# Shaping a minibinder for a Peribacillus MEDS domain

The binder covers a mixed surface on a MEDS domain-containing protein from Peribacillus, where short helical stretches, a strand and neighbouring loops present charged side chains alongside aromatic ones. The 65-residue starting design meets this surface mainly with its β-strands and loops. All structures and binding effects described here come from computation, not measurement.

Target sequence: MSEDQIGTKTEWMKQTNGGHIFYNFHELNGYFKNAITYIKTAFEQGDEVLFIENERLWSSLKEKLVMCLSTAQLRKVCYINNFDFYCMNGDFESATILAYFNKTQDDFTKKNSSFRTWAHVEWGCQEDIDIKISEYERIVDVTLCKSGLISVCAYDACRVSPTLEAILKRFHNFLLYDNERLIHSKEYSGF

Starting binder sequence: MTLKEYIKEKFKEKGLKVYDFRAYPLPDEPGKYYFKFQVYDKNDKLVKEYWIPRITKEEAIKLVE

This is the structural model for those sequences.
């Protein structure tokens, strides 16, 4: 079995220092398949899942999850709307996002539950967005290196410029592809 | 009827579906919000995206009428 599969690579991440995964997705079928595999793998490896997604795609994914997860398993997928998470006061701002994440993380700590994150990063019309995303993802990477969390940061490829994609590959130590390959990023610069 | 329900109904009359309706209050401007929502057609294609800073609920109603 390939060492590049989600199950194998996330098991390694769980036993070492976690992982910061960039997923620049091009196809929704691949996106949903990867998300389902990631969720099932998390349960097998003892983690709940914080799933941060827009209402439209969450509605579609939930229909698929109901067909393959038990009610008990579904309760281990904790949904947050991604615009509430990333754009709560209208703008994409790192300090606001990180405050929300810290509060959410505290909730898992209180119930003595480990978790991993799947987050679809989205934003509205904001002039300086590439700079703000770059600042955010740099801070997240530094934070994850210290925490041991496994986190997918998913982006719709049609919204990601080649310049932004290059920057994101430098701040994520792993890359996920529509074909379910999860590999180390050669461009990763680390902090 | 809530503003969310009103807006969803206005677009439903046109055969359009509203997703991700949000009204974020502004801490320093009571009664004003950042309103956002997305409008999709029957083919699941994005038709229009509203991201409207610093307006009242009454102003938002007028914009969708």
């Amino acid at each position: 079995m390939s060492e590049d599969q989600i199950g194998t690579k996330t098991e390694w991440m769980k036993q070492t220092n976690g992982g910061h995964i960039f997923y620049n997705f091009h196809e929704l079928n691949g996106y949903f398949k990867n998300a389902i595999t990631y969720i099932k793998t998390a349960f097998e490896q003892g983690d709940e899942v914080l799933f941060i997604e827009n209402e439209r795609l969450w509605s579609s994914l939930k229909e698929k999850l109901v067909m393959c997860l038990s009610t008990a398993q579904l309760r281990k997928v904790c949904y947050i709307n991604n615009f509430d998470f990333y754009c709560m006061n209208g703008d994409f701002e790192s300090a606001t996002i990180l405050a929300y994440f810290n509060k959410t993380q505290d909730d898992f700590t209180k119930k003595n539950s480990s978790f991993r994150t799947w987050a679809h990063v989205e934003w509205g019309c904001q002039e300086d967005i590439d700079i703000k995303i770059s600042e955010y993802e740099r801070i997240v990477d530094v934070t994850l290196c210290k925490s041991g969390l496994i986190s997918v940061c998913a982006y719709d490829a049609c919204r990601v410029s080649p310049t932004l994609e290059a920057i994101l590959k430098r701040f994520h130590n792993f890359l996920l592809y529509d074909n379910e390959r999860l590999i180390h990023s050669k461009e990763y610069s680390g902090f | 009827m809530t503003l969310k329900e009103y807006i969803k109904e206005k677009f439903k009359e046109k055969g359009l579906k509203v997703y991700d309706f949000r009204a974020y209050p502004l801490p320093d401007e009571p009664g004003k919000y950042y309103f956002k929502f997305q409008v999709y057609d029957k083919n699941d294609k994005l038709v229009k995206e509203y991201w409207i800073p610093r307006i009242t609920k009454e102003e938002a109603i007028k914009l969708v009428e």

Each trial makes replacements in the parent, the best design so far, and is judged against it. Replaced residues always belong to the binder.

## Trial 1: Tyr40→His + Glu49→Ala

The variant is far less likely to bind, by the model. In the parent, Tyr40 lies against target Arg56 and hydrogen-bonds to it, while Glu49 has no lasting contact. The shorter histidine may cover the arginine poorly, but the variant has no reliable placement on the target, and neither replacement can be singled out.

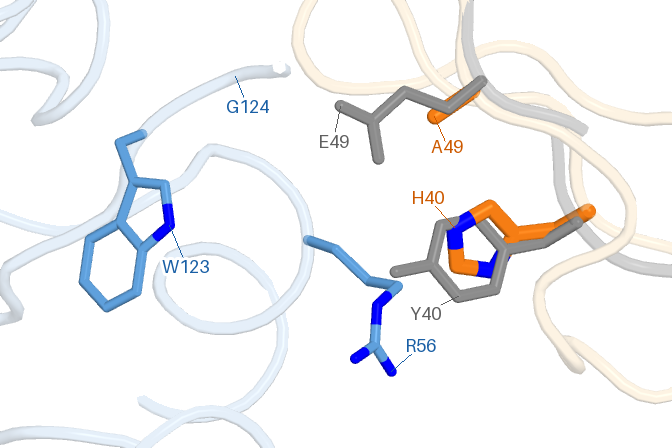
Tyr40→His + Glu49→Ala overlaid on the parent's pose near target Arg56, Trp123 and Gly124, with old side chains gray, new ones orange and target residues blue. Dashes in these pictures mark polar contacts in a single prediction; the discussion ignores those that don't recur across predictions.

## Trial 2: Tyr24→Ser + Gln38→Tyr

This pair is predicted to diminish binding sharply. Tyr24 hydrogen-bonds to the backbone of target Phe83 and Asp84, also bonds to Asp84 itself, and rests against Asp84 and Met88. Serine keeps a hydroxyl but probably cannot reach as far. Gln38 only grazes target Phe83, and the fit of a tyrosine there is unclear because no dependable complex emerges.

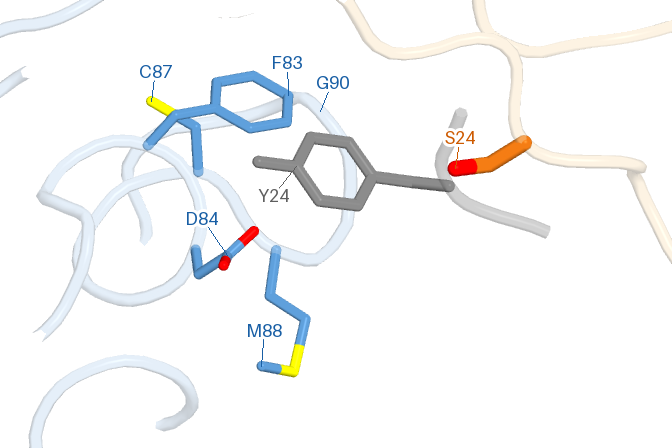
Tyr24→Ser beside target Phe83, Asp84 and Met88.

## Trial 3: Tyr19→Phe + Asp20→Val

The result is far inferior by the score. Tyr19 leans on target Arg56. Asp20, in a loop, touches target Asn54, Glu55 and Phe83 and hydrogen-bonds with Glu55 and Asn81. Valine has no polar side chain to sustain this network, a plausible reason why the model finds no convincing pose.

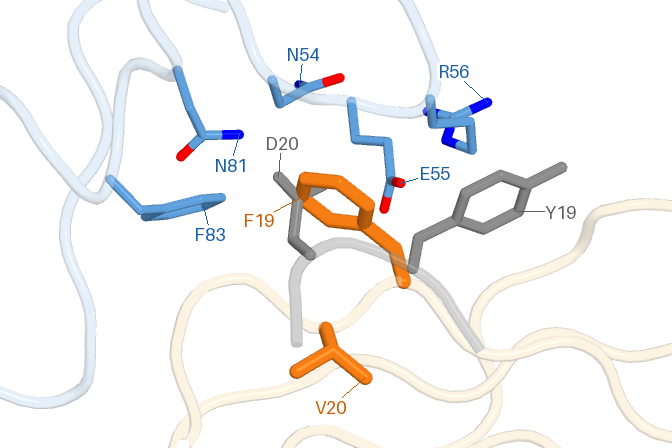
Tyr19→Phe + Asp20→Val overlaid on the parent's pose near target Asn54, Glu55, Arg56 and Asn81.

## Trial 4: Arg22→Asn + Tyr24→Gln

This variant is expected to be a much weaker binder. Arg22, on the second strand, forms a salt bridge with target Asp84 and a hydrogen bond with Asn81. Asparagine lacks its charge and length, and glutamine lacks the ring of Tyr24. Both binder partners of target Asp84 change together, and the binding mode becomes uncertain.

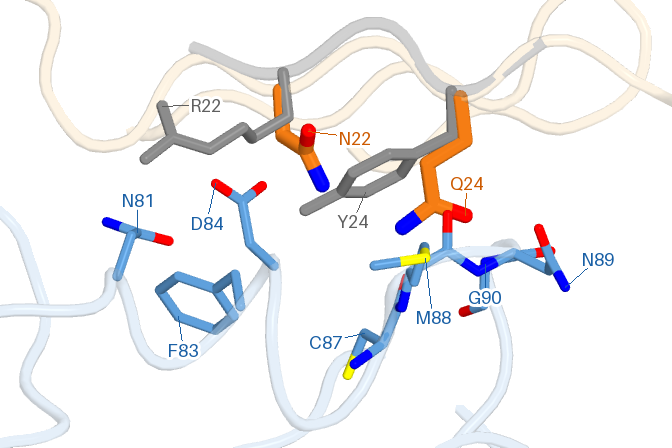
Arg22→Asn + Tyr24→Gln overlaid on the parent's pose near target Asn81, Phe83, Asp84 and Met88.

## Trial 5: Tyr24→His + Tyr40→His

The modelled interface deteriorates severely, leaving no trustworthy pose. Histidine is aromatic and can hydrogen-bond, but its polar atoms sit closer to the main chain than a tyrosine hydroxyl does. It may fall short of the target backbone from position 24, of target Arg56 from position 40, or both.

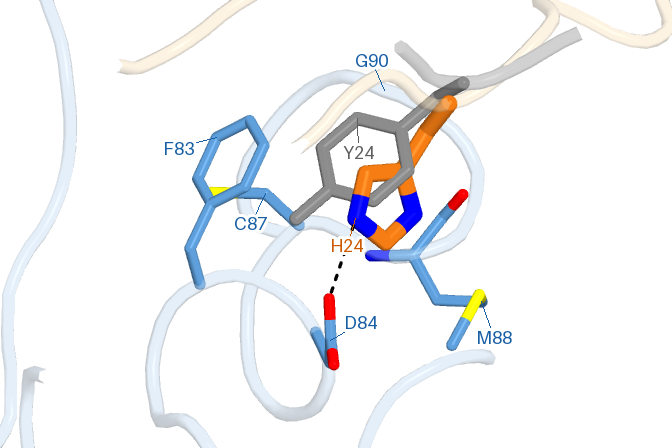
Tyr24→His beside target Phe83, Asp84 and Met88.

## Trial 6: Asp28→Asn + Lys36→Ile

Together these replacements are predicted to boost binding. On the third strand, Ile36 contacts target Phe83 as Lys36 did, but offers the ring an uncharged, branched hydrocarbon that also suits a β-strand. Loop position 28 makes no steady contact either way, though it may still contribute. Both replacements enter the parent.

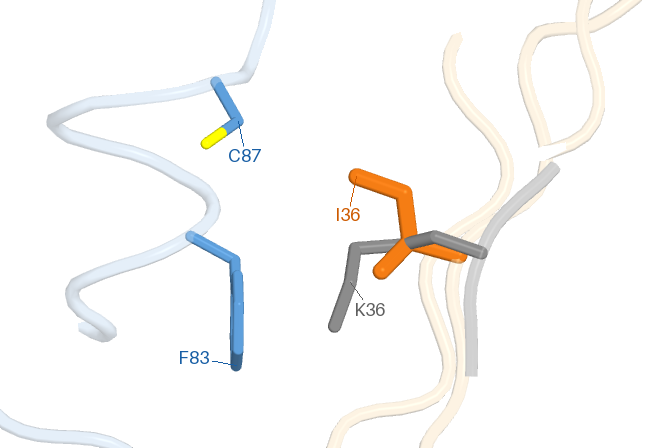
Lys36→Ile beside target Phe83 and Cys87.

## Trial 7: Tyr40→Phe + Trp51→Phe

The score is essentially unchanged. Phe40 gives up the hydrogen bond to target Arg56 but still lies against it. Phe51, on the fourth strand, keeps the tryptophan's contacts with target Phe83, Trp123 and Gly124 and loses Cys87. Binder Glu49 gains a salt bridge with target Arg159. Either both replacements are tolerated or their effects cancel, and the parent stays.

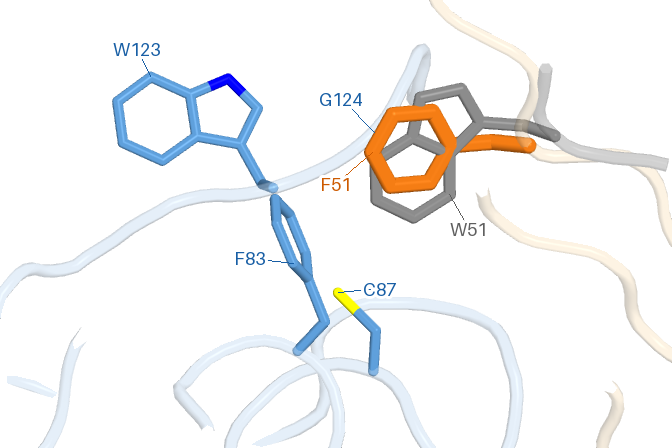
Trp51→Phe among target Phe83, Cys87, Trp123 and Gly124.

## Trial 8: Tyr40→Pro + Asp44→Glu

By the model, binding becomes far less likely. Both original residues engage target Arg56, Tyr40 with its ring and hydroxyl and Asp44 through a salt bridge. Glutamate retains the charge, whereas proline removes the aromatic ring and tends to disrupt strands. Proline is the likelier cause, though there is no settled pose to confirm this.

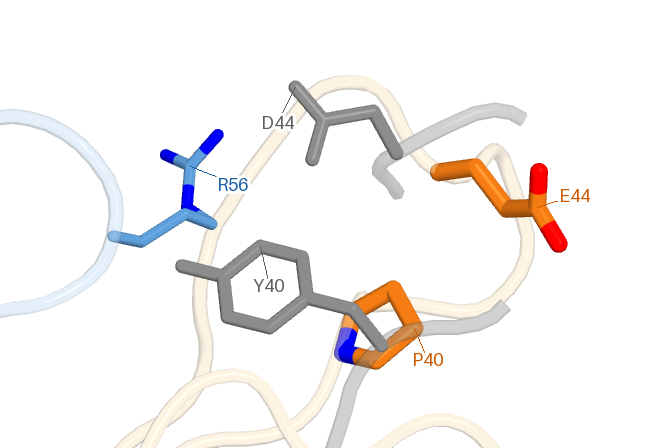
Tyr40→Pro + Asp44→Glu overlaid on the parent's pose near target Arg56.

## Trial 9: Ile36→Val + Gln38→Leu

The variant is inferior by the score. Valine, one carbon smaller than isoleucine, loses steady contact with target Phe83, while Leu38 touches that ring as Gln38 did. Binder Tyr19 picks up a contact with target Glu55. Thinner coverage of Phe83 may account for the decline.

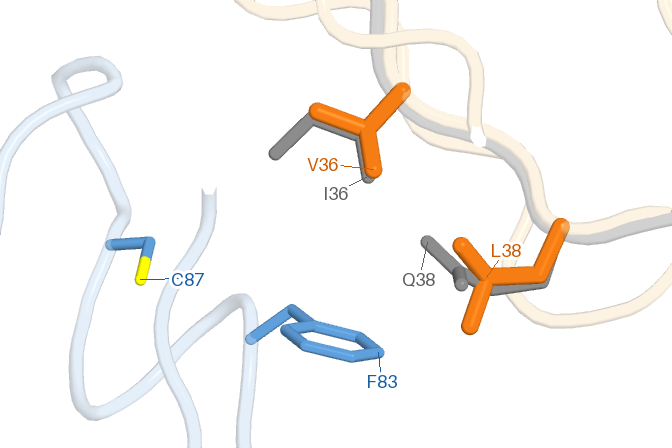
Ile36→Val + Gln38→Leu beside target Phe83 and Cys87.

## Trial 10: Ile36→Val + Trp51→Met

A weaker binder is expected. Here Val36 does reach target Phe83, Met51 keeps the tryptophan's partners (target Phe83, Cys87, Trp123 and Gly124), and binder Glu49 gains a salt bridge to target Arg159. The contacts do not explain the loss, although smaller side chains may fill the space less snugly.

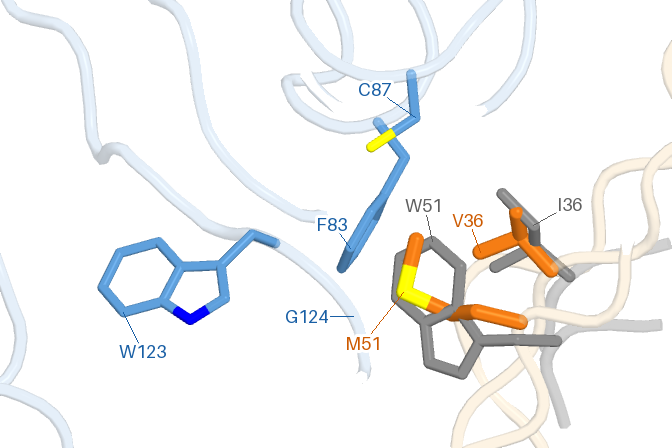
Ile36→Val + Trp51→Met among target Phe83, Cys87, Trp123 and Gly124.

## Trial 11: Phe21→Trp + Tyr24→Phe

The modelled interface deteriorates greatly. Position 21 only brushes target Glu55 with either ring. Phe24 still touches target Cys87 and Met88 and adds Asn89, but all the tyrosine's hydrogen bonds to Phe83 and Asp84 vanish. Binder Tyr19 and Tyr34 gain contacts with target Glu55 and Asn89, respectively. The missing hydroxyl is the natural suspect, though Trp21 could also strain the fold.

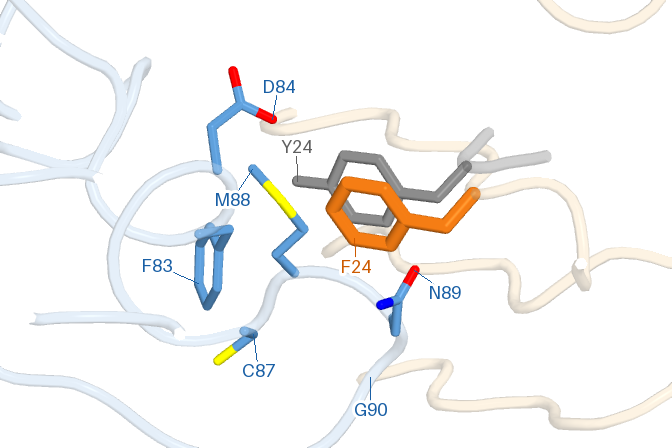
Tyr24→Phe beside target Phe83, Asp84, Cys87, Met88 and Asn89.

## Trial 12: Tyr24→Ile + Tyr40→Gln

Predicted binding diminishes steeply. Ile24 touches only target Asn89 and makes none of the tyrosine's hydrogen bonds. Gln40 stays against target Arg56 without bonding to it, and binder Asp44 loses its salt bridge there. Binder Asp20 gains a bond to the Arg56 backbone, but Glu49 approaches the like charge of target Glu122. Several losses probably add up.

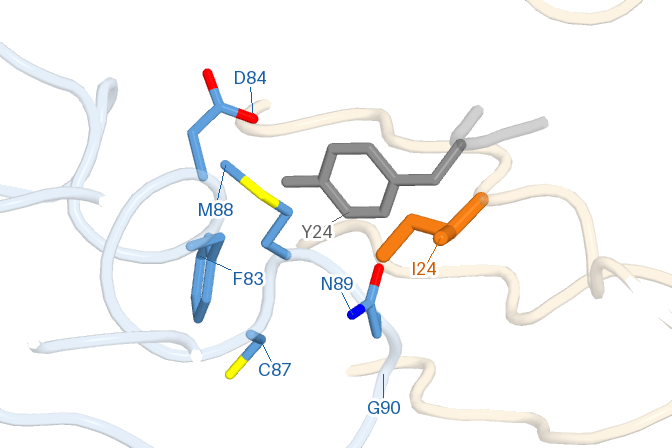
Tyr24→Ile beside target Phe83, Asp84, Met88 and Asn89.

## Trial 13: Tyr34→His + Pro53→Lys

The modelled interface improves. His34 keeps the tyrosine's contact with target Gly90. Pro53 had no steady partner, but Lys53 reaches from the fourth strand to touch Gly90 and form a salt bridge with target Asp91. This charge pair is the most visible explanation, although the lysine is not tested alone. Both replacements are carried forward.

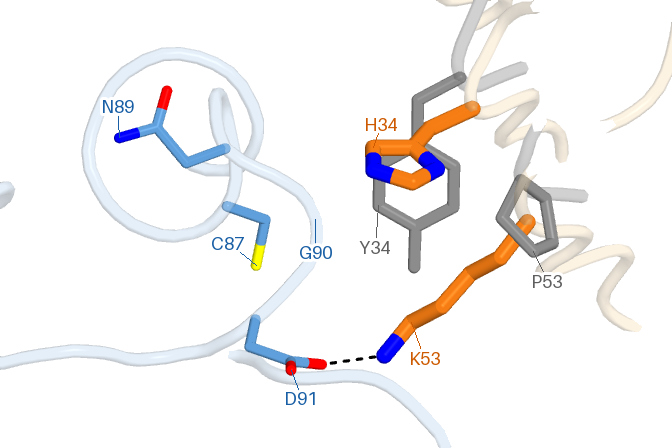
Tyr34→His + Pro53→Lys beside target Asn89, Gly90 and Asp91.

## Trial 14: Tyr19→Phe + Asp20→Asn

The model rates this variant much less likely to bind. Phe19 still rests on target Arg56. Asn20 removes the like-charge pairing with target Glu55 and keeps the backbone hydrogen bonds, but loses the bond to Asn81 and its packing against Glu55. Binder Asp44 drops its salt bridge, and Trp51 shifts from target Phe83 toward Gly90. The aspartate may help set the binder's position, though both trials that replace it also remove the Tyr19 hydroxyl.

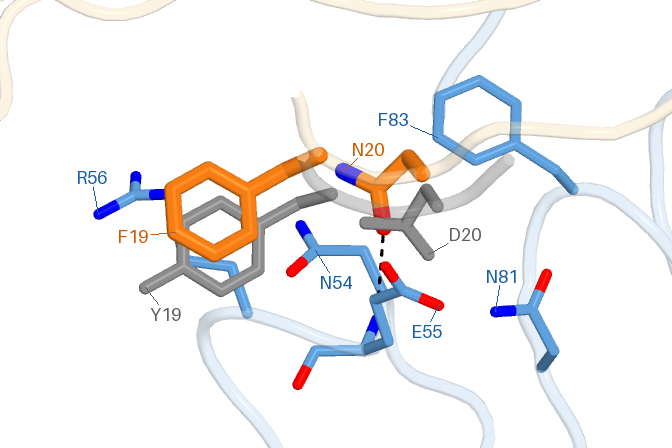
Tyr19→Phe + Asp20→Asn beside target Asn54, Glu55, Arg56 and Asn81.

## Trial 15: Trp51→Phe + Ala60→Leu

This variant is expected to be a stronger binder. Phe51 again holds target Phe83, Trp123 and Gly124 while releasing Cys87. Position 60, in the second helix, touches the target with neither side chain, so no added contact explains the gain. The smaller ring may fit better, or leucine may steady the binder's fold. The pair joins the parent.

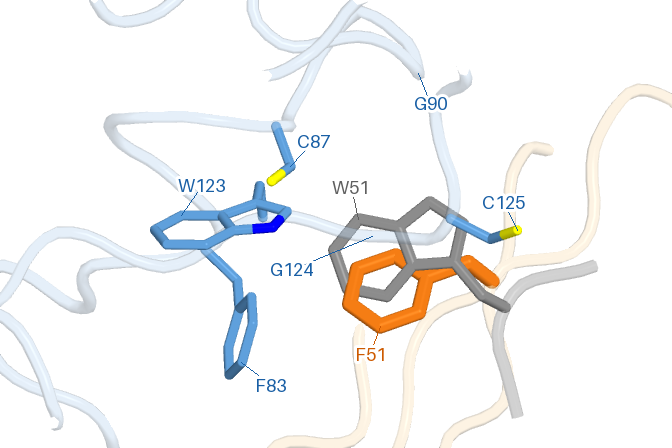
Trp51→Phe among target Phe83, Cys87, Trp123 and Gly124.

## Trial 16: Tyr40→Phe + Lys57→Glu

Predicted binding holds about level. Phe40 stays against target Arg56 without the hydrogen bond, and binder Asp44 loses its salt bridge to that arginine. Helical position 57 has no steady target contact with either charge. As in trial 7, the ring seems sufficient at position 40. The parent is retained.

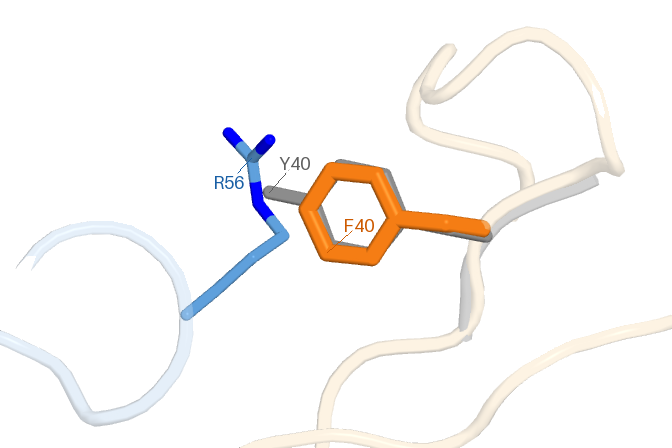
Tyr40→Phe beside target Arg56.

## Trial 17: Phe21→Tyr + Phe51→His

By the score, the variant is inferior. Position 21 still only skims target Glu55. His51 hydrogen-bonds to the backbone of target Gly90 and Gly124 but leaves Phe83 and Trp123, and binder Lys53 loses its packing on Gly90. The new polar bonds apparently do not repay the lost aromatic contact.

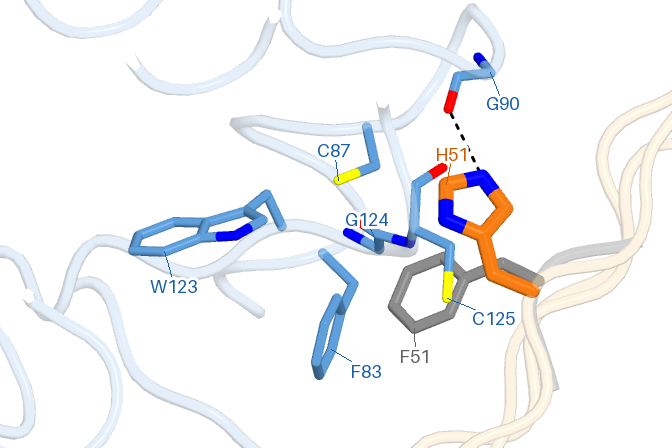
Phe51→His among target Phe83, Gly90, Trp123 and Gly124.

## Trial 18: Leu3→Ile + Val64→Ile

The variant is about as likely to bind as the parent, by the model. These conservative replacements lie in the binder's two helices and make no steady target contact before or after, which fits the neutral result. Neither is kept.

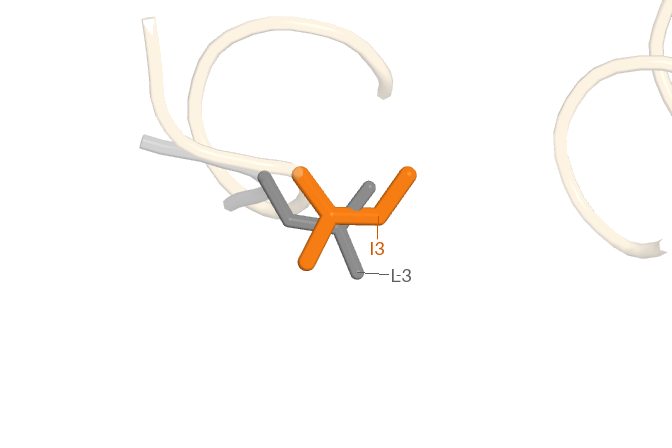
Leu3→Ile, with no target residue near enough to be drawn.

## What the target wants from a binder

The best design comes from trial 15 and carries Asp28→Asn + Tyr34→His + Lys36→Ile + Trp51→Phe + Pro53→Lys + Ala60→Leu. It is far superior to the start by the score, and its interface is predicted with confidence.

Final binder sequence: MTLKEYIKEKFKEKGLKVYDFRAYPLPNEPGKYHFIFQVYDKNDKLVKEYFIKRITKEELIKLVE

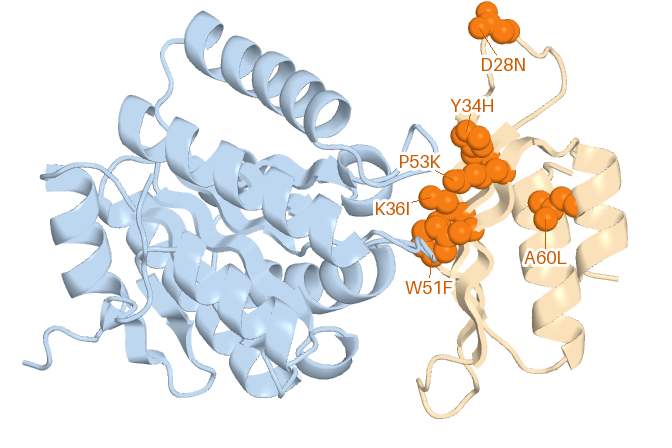
The final complex, with the target pale blue, the binder pale orange and side chains that differ from the start as orange spheres.

Every trial pairs two replacements, so preferences at single positions are inferred. The predictions favor a polar core of binder Asp20, Arg22 and Tyr24, bonded to target Glu55, Asn81, Asp84 and the Phe83 backbone. Tyr24 has the most support: it combines a ring with a far-reaching hydroxyl, and every variant lacking it fares far worse.

Around target Phe83, the predictions favor hydrophobic cover from binder Ile36 and Phe51, with Gln38 alongside and Phe51 extending to target Trp123 and Gly124. Target Arg56 is best met by tyrosine or phenylalanine at position 40, flanked by binder Tyr19 and Asp44. At the edges, binder His34 lies on target Asn89 and Gly90, Lys53 pairs with target Asp91, and Glu49 pairs with target Arg159.

The predictions argue against neutralizing Asp20 together with removing the Tyr19 hydroxyl, shortening Arg22 or Ile36, placing histidine, glutamine or proline at position 40, and using methionine or histidine at position 51. They favor keeping the existing polar network, even with its like-charge pairing, while refining the hydrophobic fit and adding complementary charge around it.